Tuning a helical minibinder against a mycobacterial Aha1 family protein

A binder for this site has to cover greasy valine and methionine side chains while also satisfying exposed backbone and a rim that carries both positive and negative charge. The target is an Activator of Hsp90 ATPase 1 family protein from Mycobacteriales, and the binder is a 67-residue design with two helices. All structures here are computed, and each effect on binding is a judgment drawn from a prediction model's rating of the interface, with nothing measured.

Target sequence: MEIQDDSNPMHIELGQFYPHAPDRVWRAFTDAAVVQEWFLQSVGYSVAKGTEFMFLIPAEPPAEIACTVVEAVSAAQLTWSWRDMRSAVPVDWPVSWSVDAHGRGTQLLLRQRGFDPDDRRQKMARNAMERFWRTPFAQLGPVLDAL

Starting binder: SRKERAEERKMLEEELQELVRIYLKLRRSGDDSDETKKIRKEIMKALKELAEILIEMKKESRDDEED

Backbone model:
Amino acid sequence: MEIQDDSNPMHIELGQFYPHAPDRVWRAFTDAAVVQEWFLQSVGYSVAKGTEFMFLIPAEPPAEIACTVVEAVSAAQLTWSWRDMRSAVPVDWPVSWSVDAHGRGTQLLLRQRGFDPDDRRQKMARNAMERFWRTPFAQLGPVLDAL
Amino acid sequence: SRKERAEERKMLEEELQELVRIYLKLRRSGDDSDETKKIRKEIMKALKELAEILIEMKKESRDDEED
Repeated sequence: MEIQDDSNPMHIELGQFYPHAPDRVWRAFTDAAVVQEWFLQSVGYSVAKGTEFMFLIPAEPPAEIACTVVEAVSAAQLTWSWRDMRSAVPVDWPVSWSVDAHGRGTQLLLRQRGFDPDDRRQKMARNAMERFWRTPFAQLGPVLDAL
Repeated sequence: SRKERAEERKMLEEELQELVRIYLKLRRSGDDSDETKKIRKEIMKALKELAEILIEMKKESRDDEED
């Protein structure tokens, strides 16, 4: 029995309301070209459970993030495994998106877990990841408006 | 034809998925030799080119369906 404690203070939780129906928010996650407009360029991306794909982060050196779609429930839930291939240690920081109807709009929630609180480099990575997510959340609004 | 384009798109998607698996296997191997680094760069270039082709093919399918 190994149940992860969701109250781990190292995990990331971010949320934002969008004045769009859950189906429209979900559409922004299903098309790689649209995802690139608000988030990242990808290779092999789809929302089909089991899809192996990569996100490409423009950095020095460029970051390649190996991902698998672990869970996908249309207009409700999407989970990616998340492994930064720059790291020699095979750590996974899965990203979970929840799409929740809220009035006539959507409350979008992101959770990212797996950061080891006893590892200083993972503490730094967690803080960098939290800042990293803020731009996609901001860019998603105008992209949803244009759909 | 529309059926021929859809079949071609499916074949390219399958090739892209196979190349992603090959690339990730090479990255996971930990082999940092110059030869392996060169091979990884060539595969990543091919992956990006295939991804762009598939995006363009998807745009063309949408244009054919809309008037």

Each round mutates the template, meaning the best binder so far.

Round 1 tests R28D on helix 1. Binder R28 forms a salt bridge with target E52 but also sits near the like charge of target R83. The mutation is expected to help, and it enters the template. D28 now pairs with R83, so the likely gain is a repulsion turned into an attraction, which seems to outweigh giving up E52.

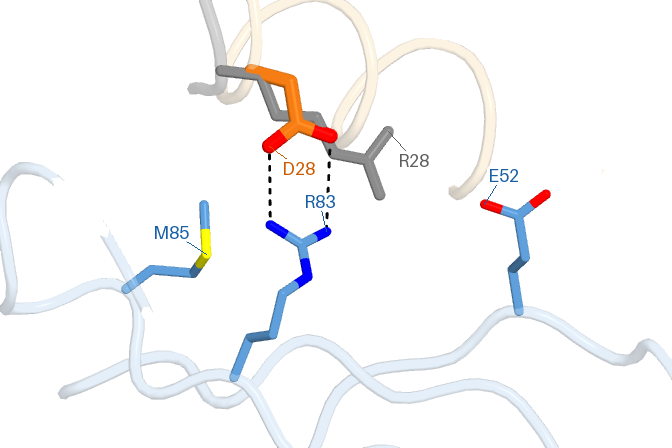
R28D beside target E52, R83 and M85, with the old side chain in gray, the new one in orange and target residues in blue. Throughout, dashed lines are the polar contacts of just the one model drawn; only those that persist from model to model count as bonds in the text.

Round 2 makes Y23F on helix 1, where the tyrosine lies against target M54 and E64 and hydrogen bonds to the latter. This is expected to hurt, so Y23 stays. Phenylalanine touches the same residues, and binder V20 and L24 add contacts with target M54 and A66, respectively. The hydrogen bond disappears with the hydroxyl, however, and the added packing apparently cannot replace it.

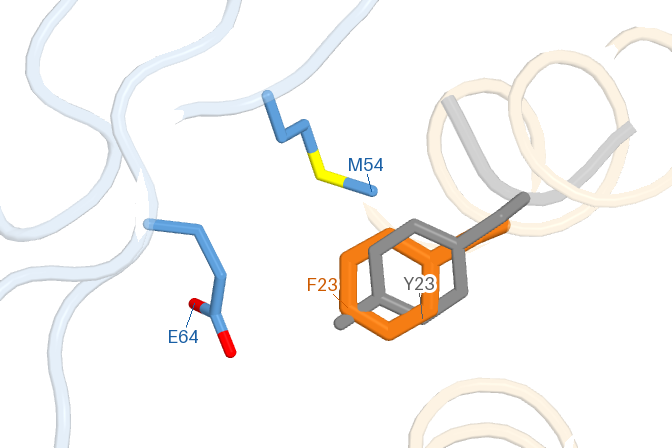
Y23F with target M54 and E64.

Round 3 combines Y23L+L24Y+K48Q. In the template, Y23 engages target M54 and E64, L24 also rests on M54, and K48 on helix 2 touches target L56. The combination is expected to hurt badly and is dropped. The model can no longer place the binder reliably. Removing the tyrosine at 23 while enlarging its neighbor may spoil the fit around M54, but no single mutation can be blamed.

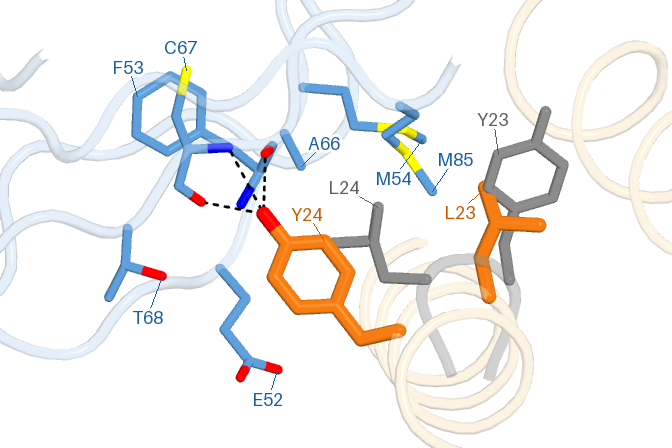
Y23L and L24Y near target E52, F53, M54, A66 and M85.

Round 4 tries L16Q, at a helix 1 leucine that contacts target G44. The change is expected to help, and Q16 is carried forward. Glutamine still lies against G44, while binder M44 gains contact with target V43. A polar amide may suit this exposed backbone better than leucine does, though no new hydrogen bond appears and the contacts explain little.

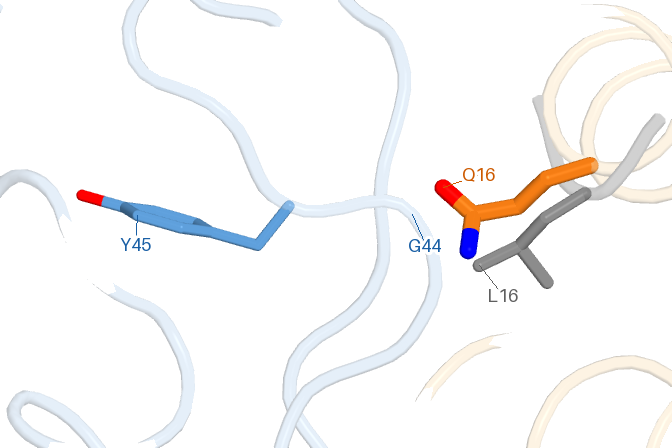
L16Q next to target G44 and Y45.

Round 5 introduces R2I+A46I+M57L, the first on helix 1 and the others on helix 2. None of the old residues touches the target consistently. Together the mutations are expected to help, and all three join the template. The new side chains also stay off the target, yet the binder shifts. Its R9 forms a salt bridge with target D31, and Q16 trades its packing against target G44 for a hydrogen bond to that backbone and contact with target V43. Binder V20 leaves target E52, and binder M44 leaves V43. The benefit is probably indirect, perhaps through how the helices settle together, and cannot be assigned to one mutation.

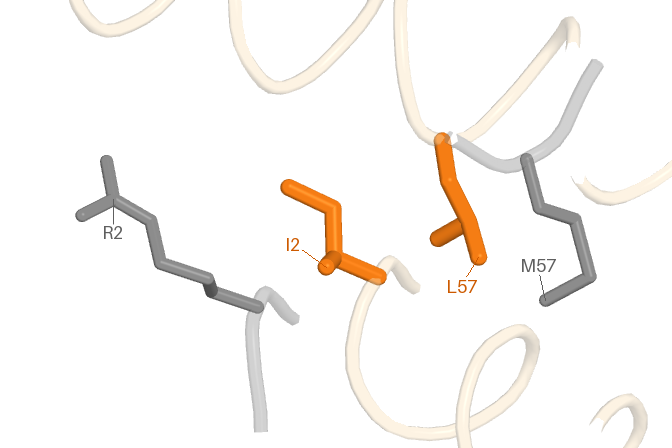
R2I and M57L, with the old binder laid onto the new pose and no target residue near enough to draw.

Round 6 makes D67Q at the binder's C-terminal residue, which has no lasting contact with the target. It is expected to make no real difference, and the template is kept. Q67 is just as uninvolved. Elsewhere, binder Q17 gains contact with target T51 and loses a hydrogen bond to the target Y45 backbone, apparently at no net cost.

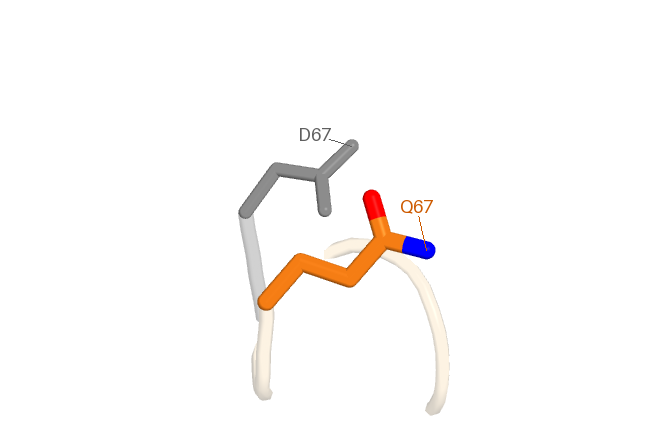
D67Q, with no target residue close enough to show.

Round 7 tests L54D, at a helix 2 leucine resting on target A33. The mutation is expected to hurt and is set aside. Aspartate does not hold that contact, and the links from binder R9 to target D31 and from binder Q17 to target Y45 also go. A short, charged side chain is probably a poor partner for alanine's methyl group, particularly with target acids D31 and E37 in the area.

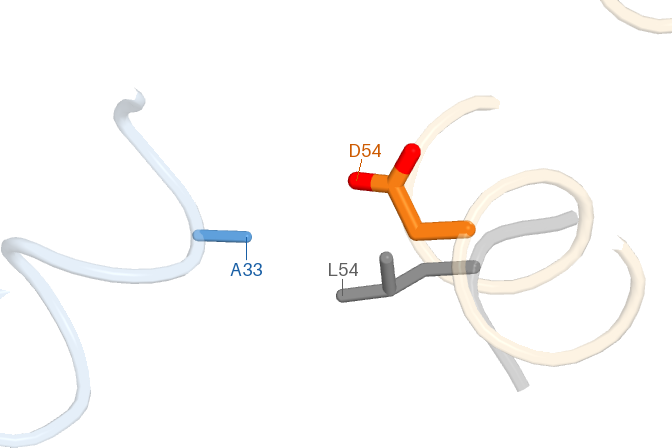
L54D with target A33.

Round 8 makes Q16F. The template's glutamine touches target V43 and hydrogen bonds to the backbone of target G44. Phenylalanine is expected to hurt severely, so Q16 remains. No dependable binding arrangement emerges. Lost hydrogen bonding is unlikely to be the whole reason, since leucine was accommodated here in earlier templates. The rigid ring may simply be too bulky so near the target backbone.

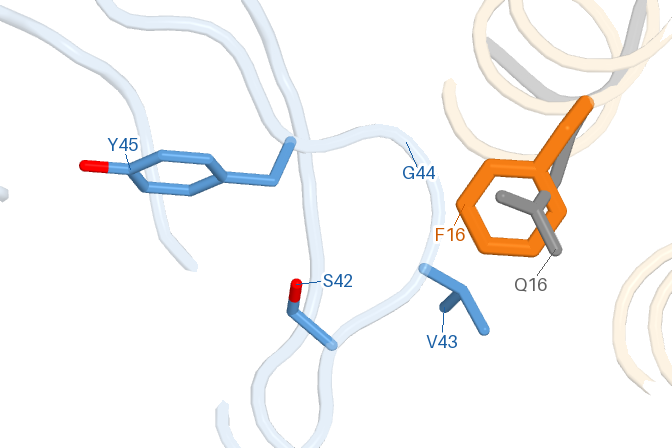
Q16F laid onto the earlier design's pose, beside target S42, V43, G44 and Y45.

Round 9 tries Y23E, replacing the ring that lies on target M54 and E64 and donates a hydrogen bond to E64. This is expected to hurt greatly, and the template stands. Of those contacts, E23 keeps only M54. The binder moves, separating its R9 from target D31 and its Q16 from target V43, among other changes. Glutamate both removes the aromatic surface and brings negative charge toward E64, which plausibly explains a larger penalty than phenylalanine incurs.

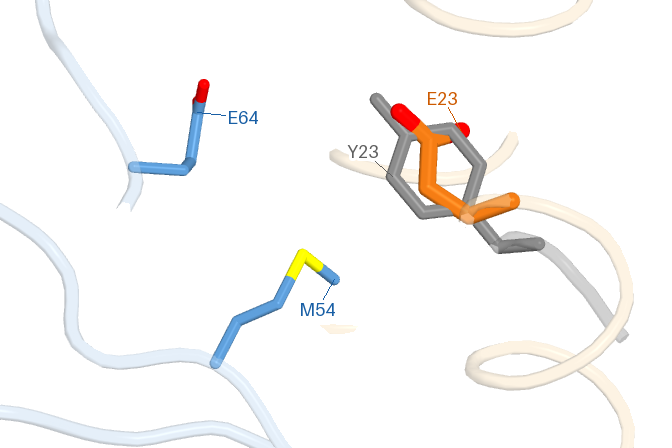
Y23E with target M54 and E64.

Round 10 tests D64A, late in helix 2, where the binder's aspartate has no regular target partner. Predicted binding is essentially unchanged, and the mutation is not kept. Alanine finds no partner either. As in round 6, binder Q17 exchanges its bond to target Y45 for contact with T51, suggesting that this particular hydrogen bond is dispensable.

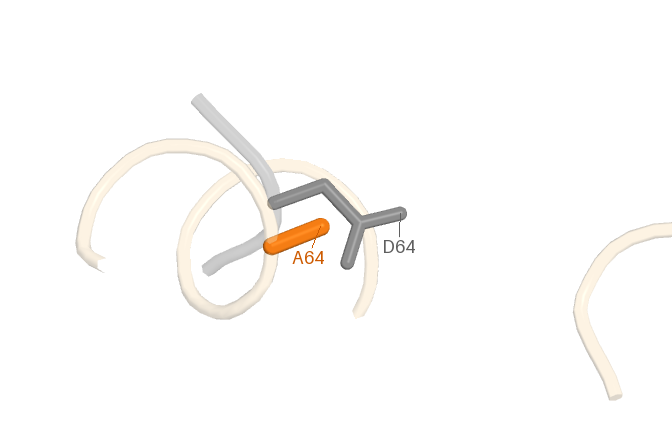
Binder mutation D64A, with no target residue within drawing range.

Round 11 makes I55V, at a helix 2 isoleucine that does not engage the target. It is expected neither to help nor to hurt, and I55 stays. Valine also remains out of contact, so trimming a carbon here probably matters little to the interface.

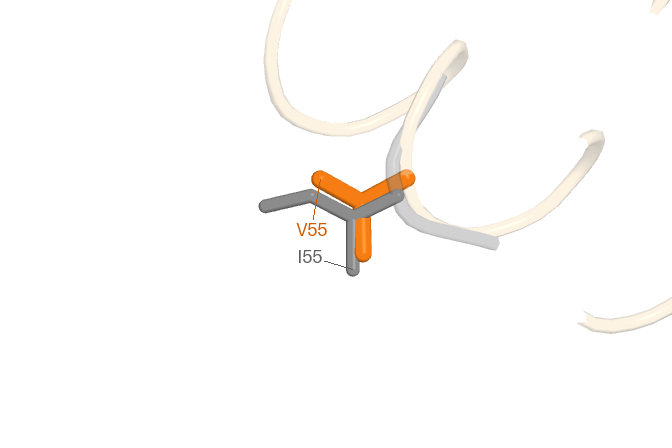
I55V, with no target residue near enough to appear.

Round 12 combines L26K+D34E+L54D. Binder L26 on helix 1 and D34 on helix 2 lack persistent target contacts, while L54 touches target A33. The set is expected to hurt and is discarded. None of the new residues engages the target, and binder R9 and Q17 again lose their links to target D31 and Y45. This mirrors round 7, so L54D is probably enough to account for the result.

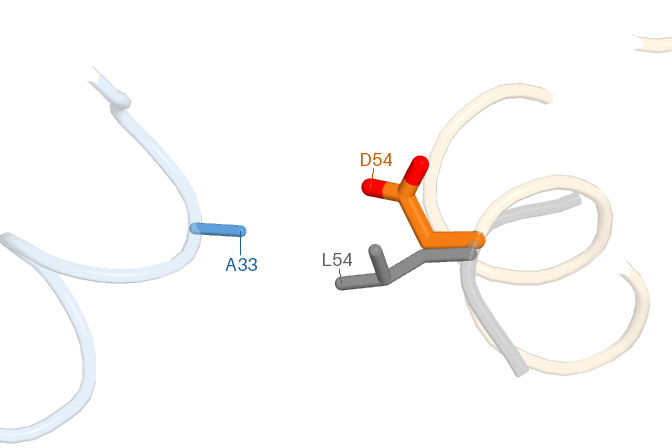
L54D from the combined variant, shown with target A33.

Round 13 tries Q16Y, again replacing the glutamine that meets target V43 and bonds to the G44 backbone. The mutation is expected to hurt badly, leaving the template as it is. As with phenylalanine, the binder's placement becomes uncertain. Adding a hydroxyl capable of hydrogen bonding does not rescue the ring, which supports the idea that size and shape are limiting here.

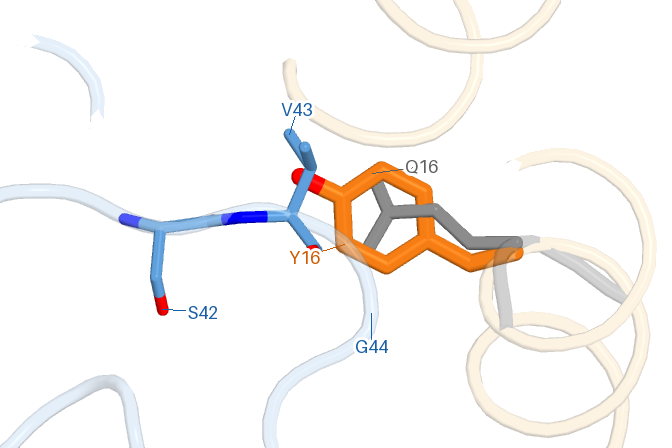
Q16Y laid onto the earlier design's pose, near target S42, V43 and G44.

Round 14 introduces L24M+R27Q+R40M. Binder L24 covers target M54 and A66. R27 on helix 1 and R40 on helix 2 both form salt bridges with target E64, and R27 also leans on target M85. These mutations are expected to hurt heavily, and none is retained. M24 touches target E52, F53 and A66, Q27 contacts M85 and bonds to its backbone, and M40 disengages. The binder shifts, and its R9 loses target D31. Stripping the positive charges from around E64 is a likely cause, although the change at 24 may contribute.

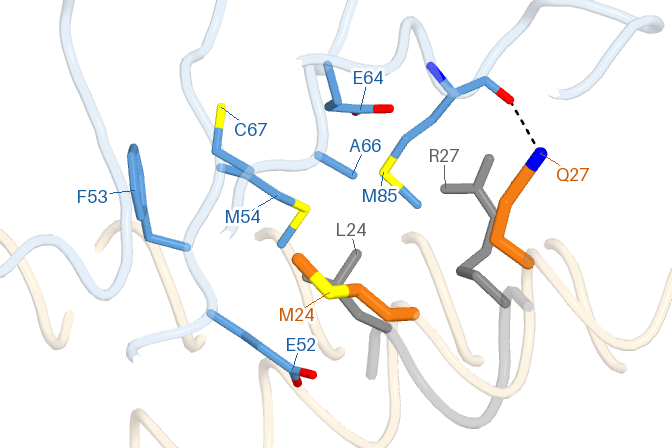
L24M and R27Q among target E52, F53, M54, E64, A66 and M85.

Round 15 tests L54I, at the leucine beside target A33. The swap is expected to be neutral, so L54 is kept. Isoleucine preserves the A33 contact, and only the bond from binder Q17 to target Y45 is lost. Set against aspartate, this suggests that position 54 needs hydrophobic bulk more than a particular branching pattern.

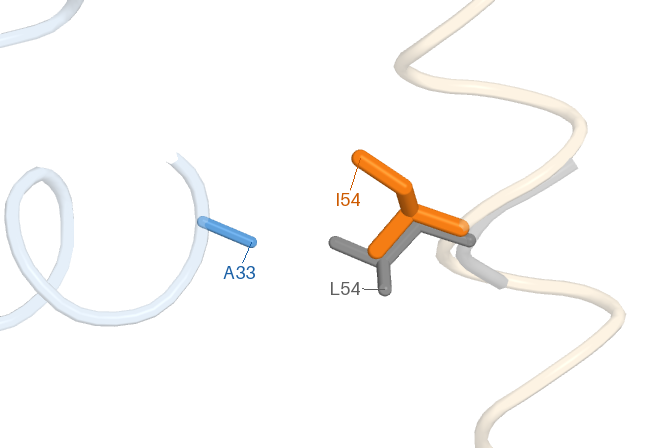
L54I with target A33.

Round 16 combines Q16I+Q17L+V20Y along helix 1. Both glutamines hydrogen bond to the target backbone at G44, with Q17 also reaching Y45. Binder Q16 and V20 touch target V43, and V20 also meets target F53. The combination is expected to hurt greatly and is not adopted. The binder docks differently, with I16 on target M54 and L17 on V43 and G44. Y20 lies against target M54, E64, A66 and M85 and hydrogen bonds to E64, much as Y23 does in the template. Losing the amides and adding a large ring may pull the helix out of register, though their effects cannot be separated.

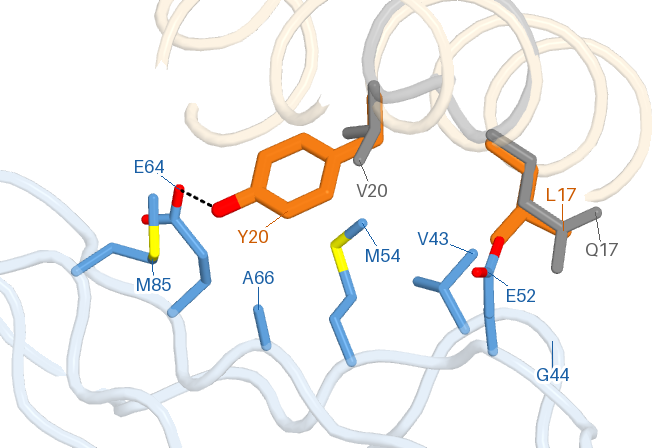
V20Y and Q17L, with the old binder laid onto the new pose, near target V43, G44, M54, E64 and M85.

Round 17 makes Q17M alone. The template's glutamine lies against target G44 and hydrogen bonds to the backbone of G44 and Y45. Methionine is expected to hurt severely, and Q17 stays. The binder takes up another arrangement, with M17 against target E52, F53 and M54. Methionine has similar reach but lacks the amide, suggesting that backbone recognition by Q17 helps position the helix. Since the Y45 bond disappears in several neutral rounds, the G44 bond is probably the more important.

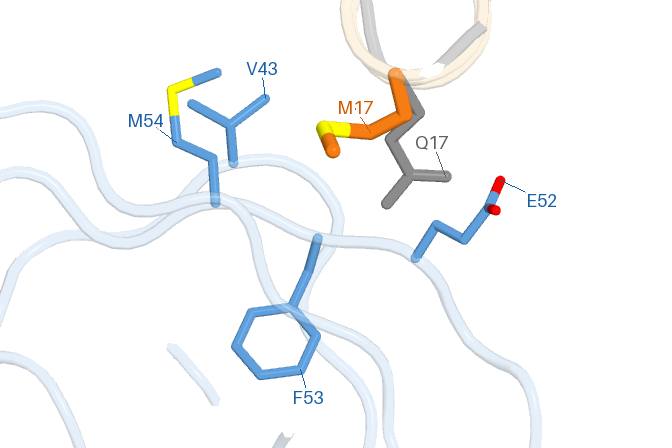
Q17M, with the old binder laid onto the new pose, beside target V43, E52, F53 and M54.

The best design overall is the template from round 5, carrying R2I+L16Q+R28D+A46I+M57L. It is predicted to bind far better than the starting design, and its interface is modelled with confidence.

Final binder: SIKERAEERKMLEEEQQELVRIYLKLRDSGDDSDETKKIRKEIMKILKELAEILIELKKESRDDEED

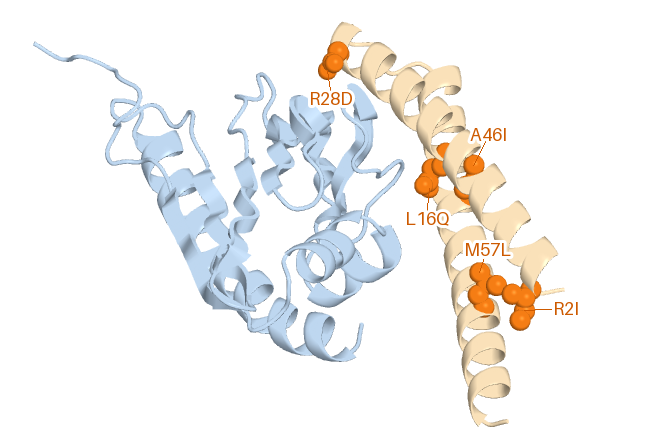
The whole final complex, with the target in pale blue, the binder in pale orange and side chains that differ from the start as orange spheres.

The predictions favor a binder whose first helix combines backbone hydrogen bonding with closely fitted packing. Glutamines at 16 and 17 suit the target backbone around G44, while V20 and L24 cover target V43, F53, M54 and A66. Position 23 does best with tyrosine, offering a ring to target M54 and a hydroxyl to target E64. At the charged rim, aspartate at 28 complements target R83, and arginines at 27 and 40 complement E64, although those arginines are tested only within a combined change.

Further support in the model comes from binder I43, M44 and L47 over target V43, L56 and Q41, and from binder R9 and K58 pairing with target D31 and E37, none of them probed by mutation. Position 54 favors leucine or isoleucine against target A33. I2, I46 and L57 are favored as a group despite lying outside the interface, while the changes tried at binder positions 55, 64 and 67 make little difference. The predictions argue against aromatic rings at 16, hydrophobic replacements at 17, loss of the tyrosine at 23, arginine at 28 beside target R83, and acidic side chains at binder positions 23 or 54.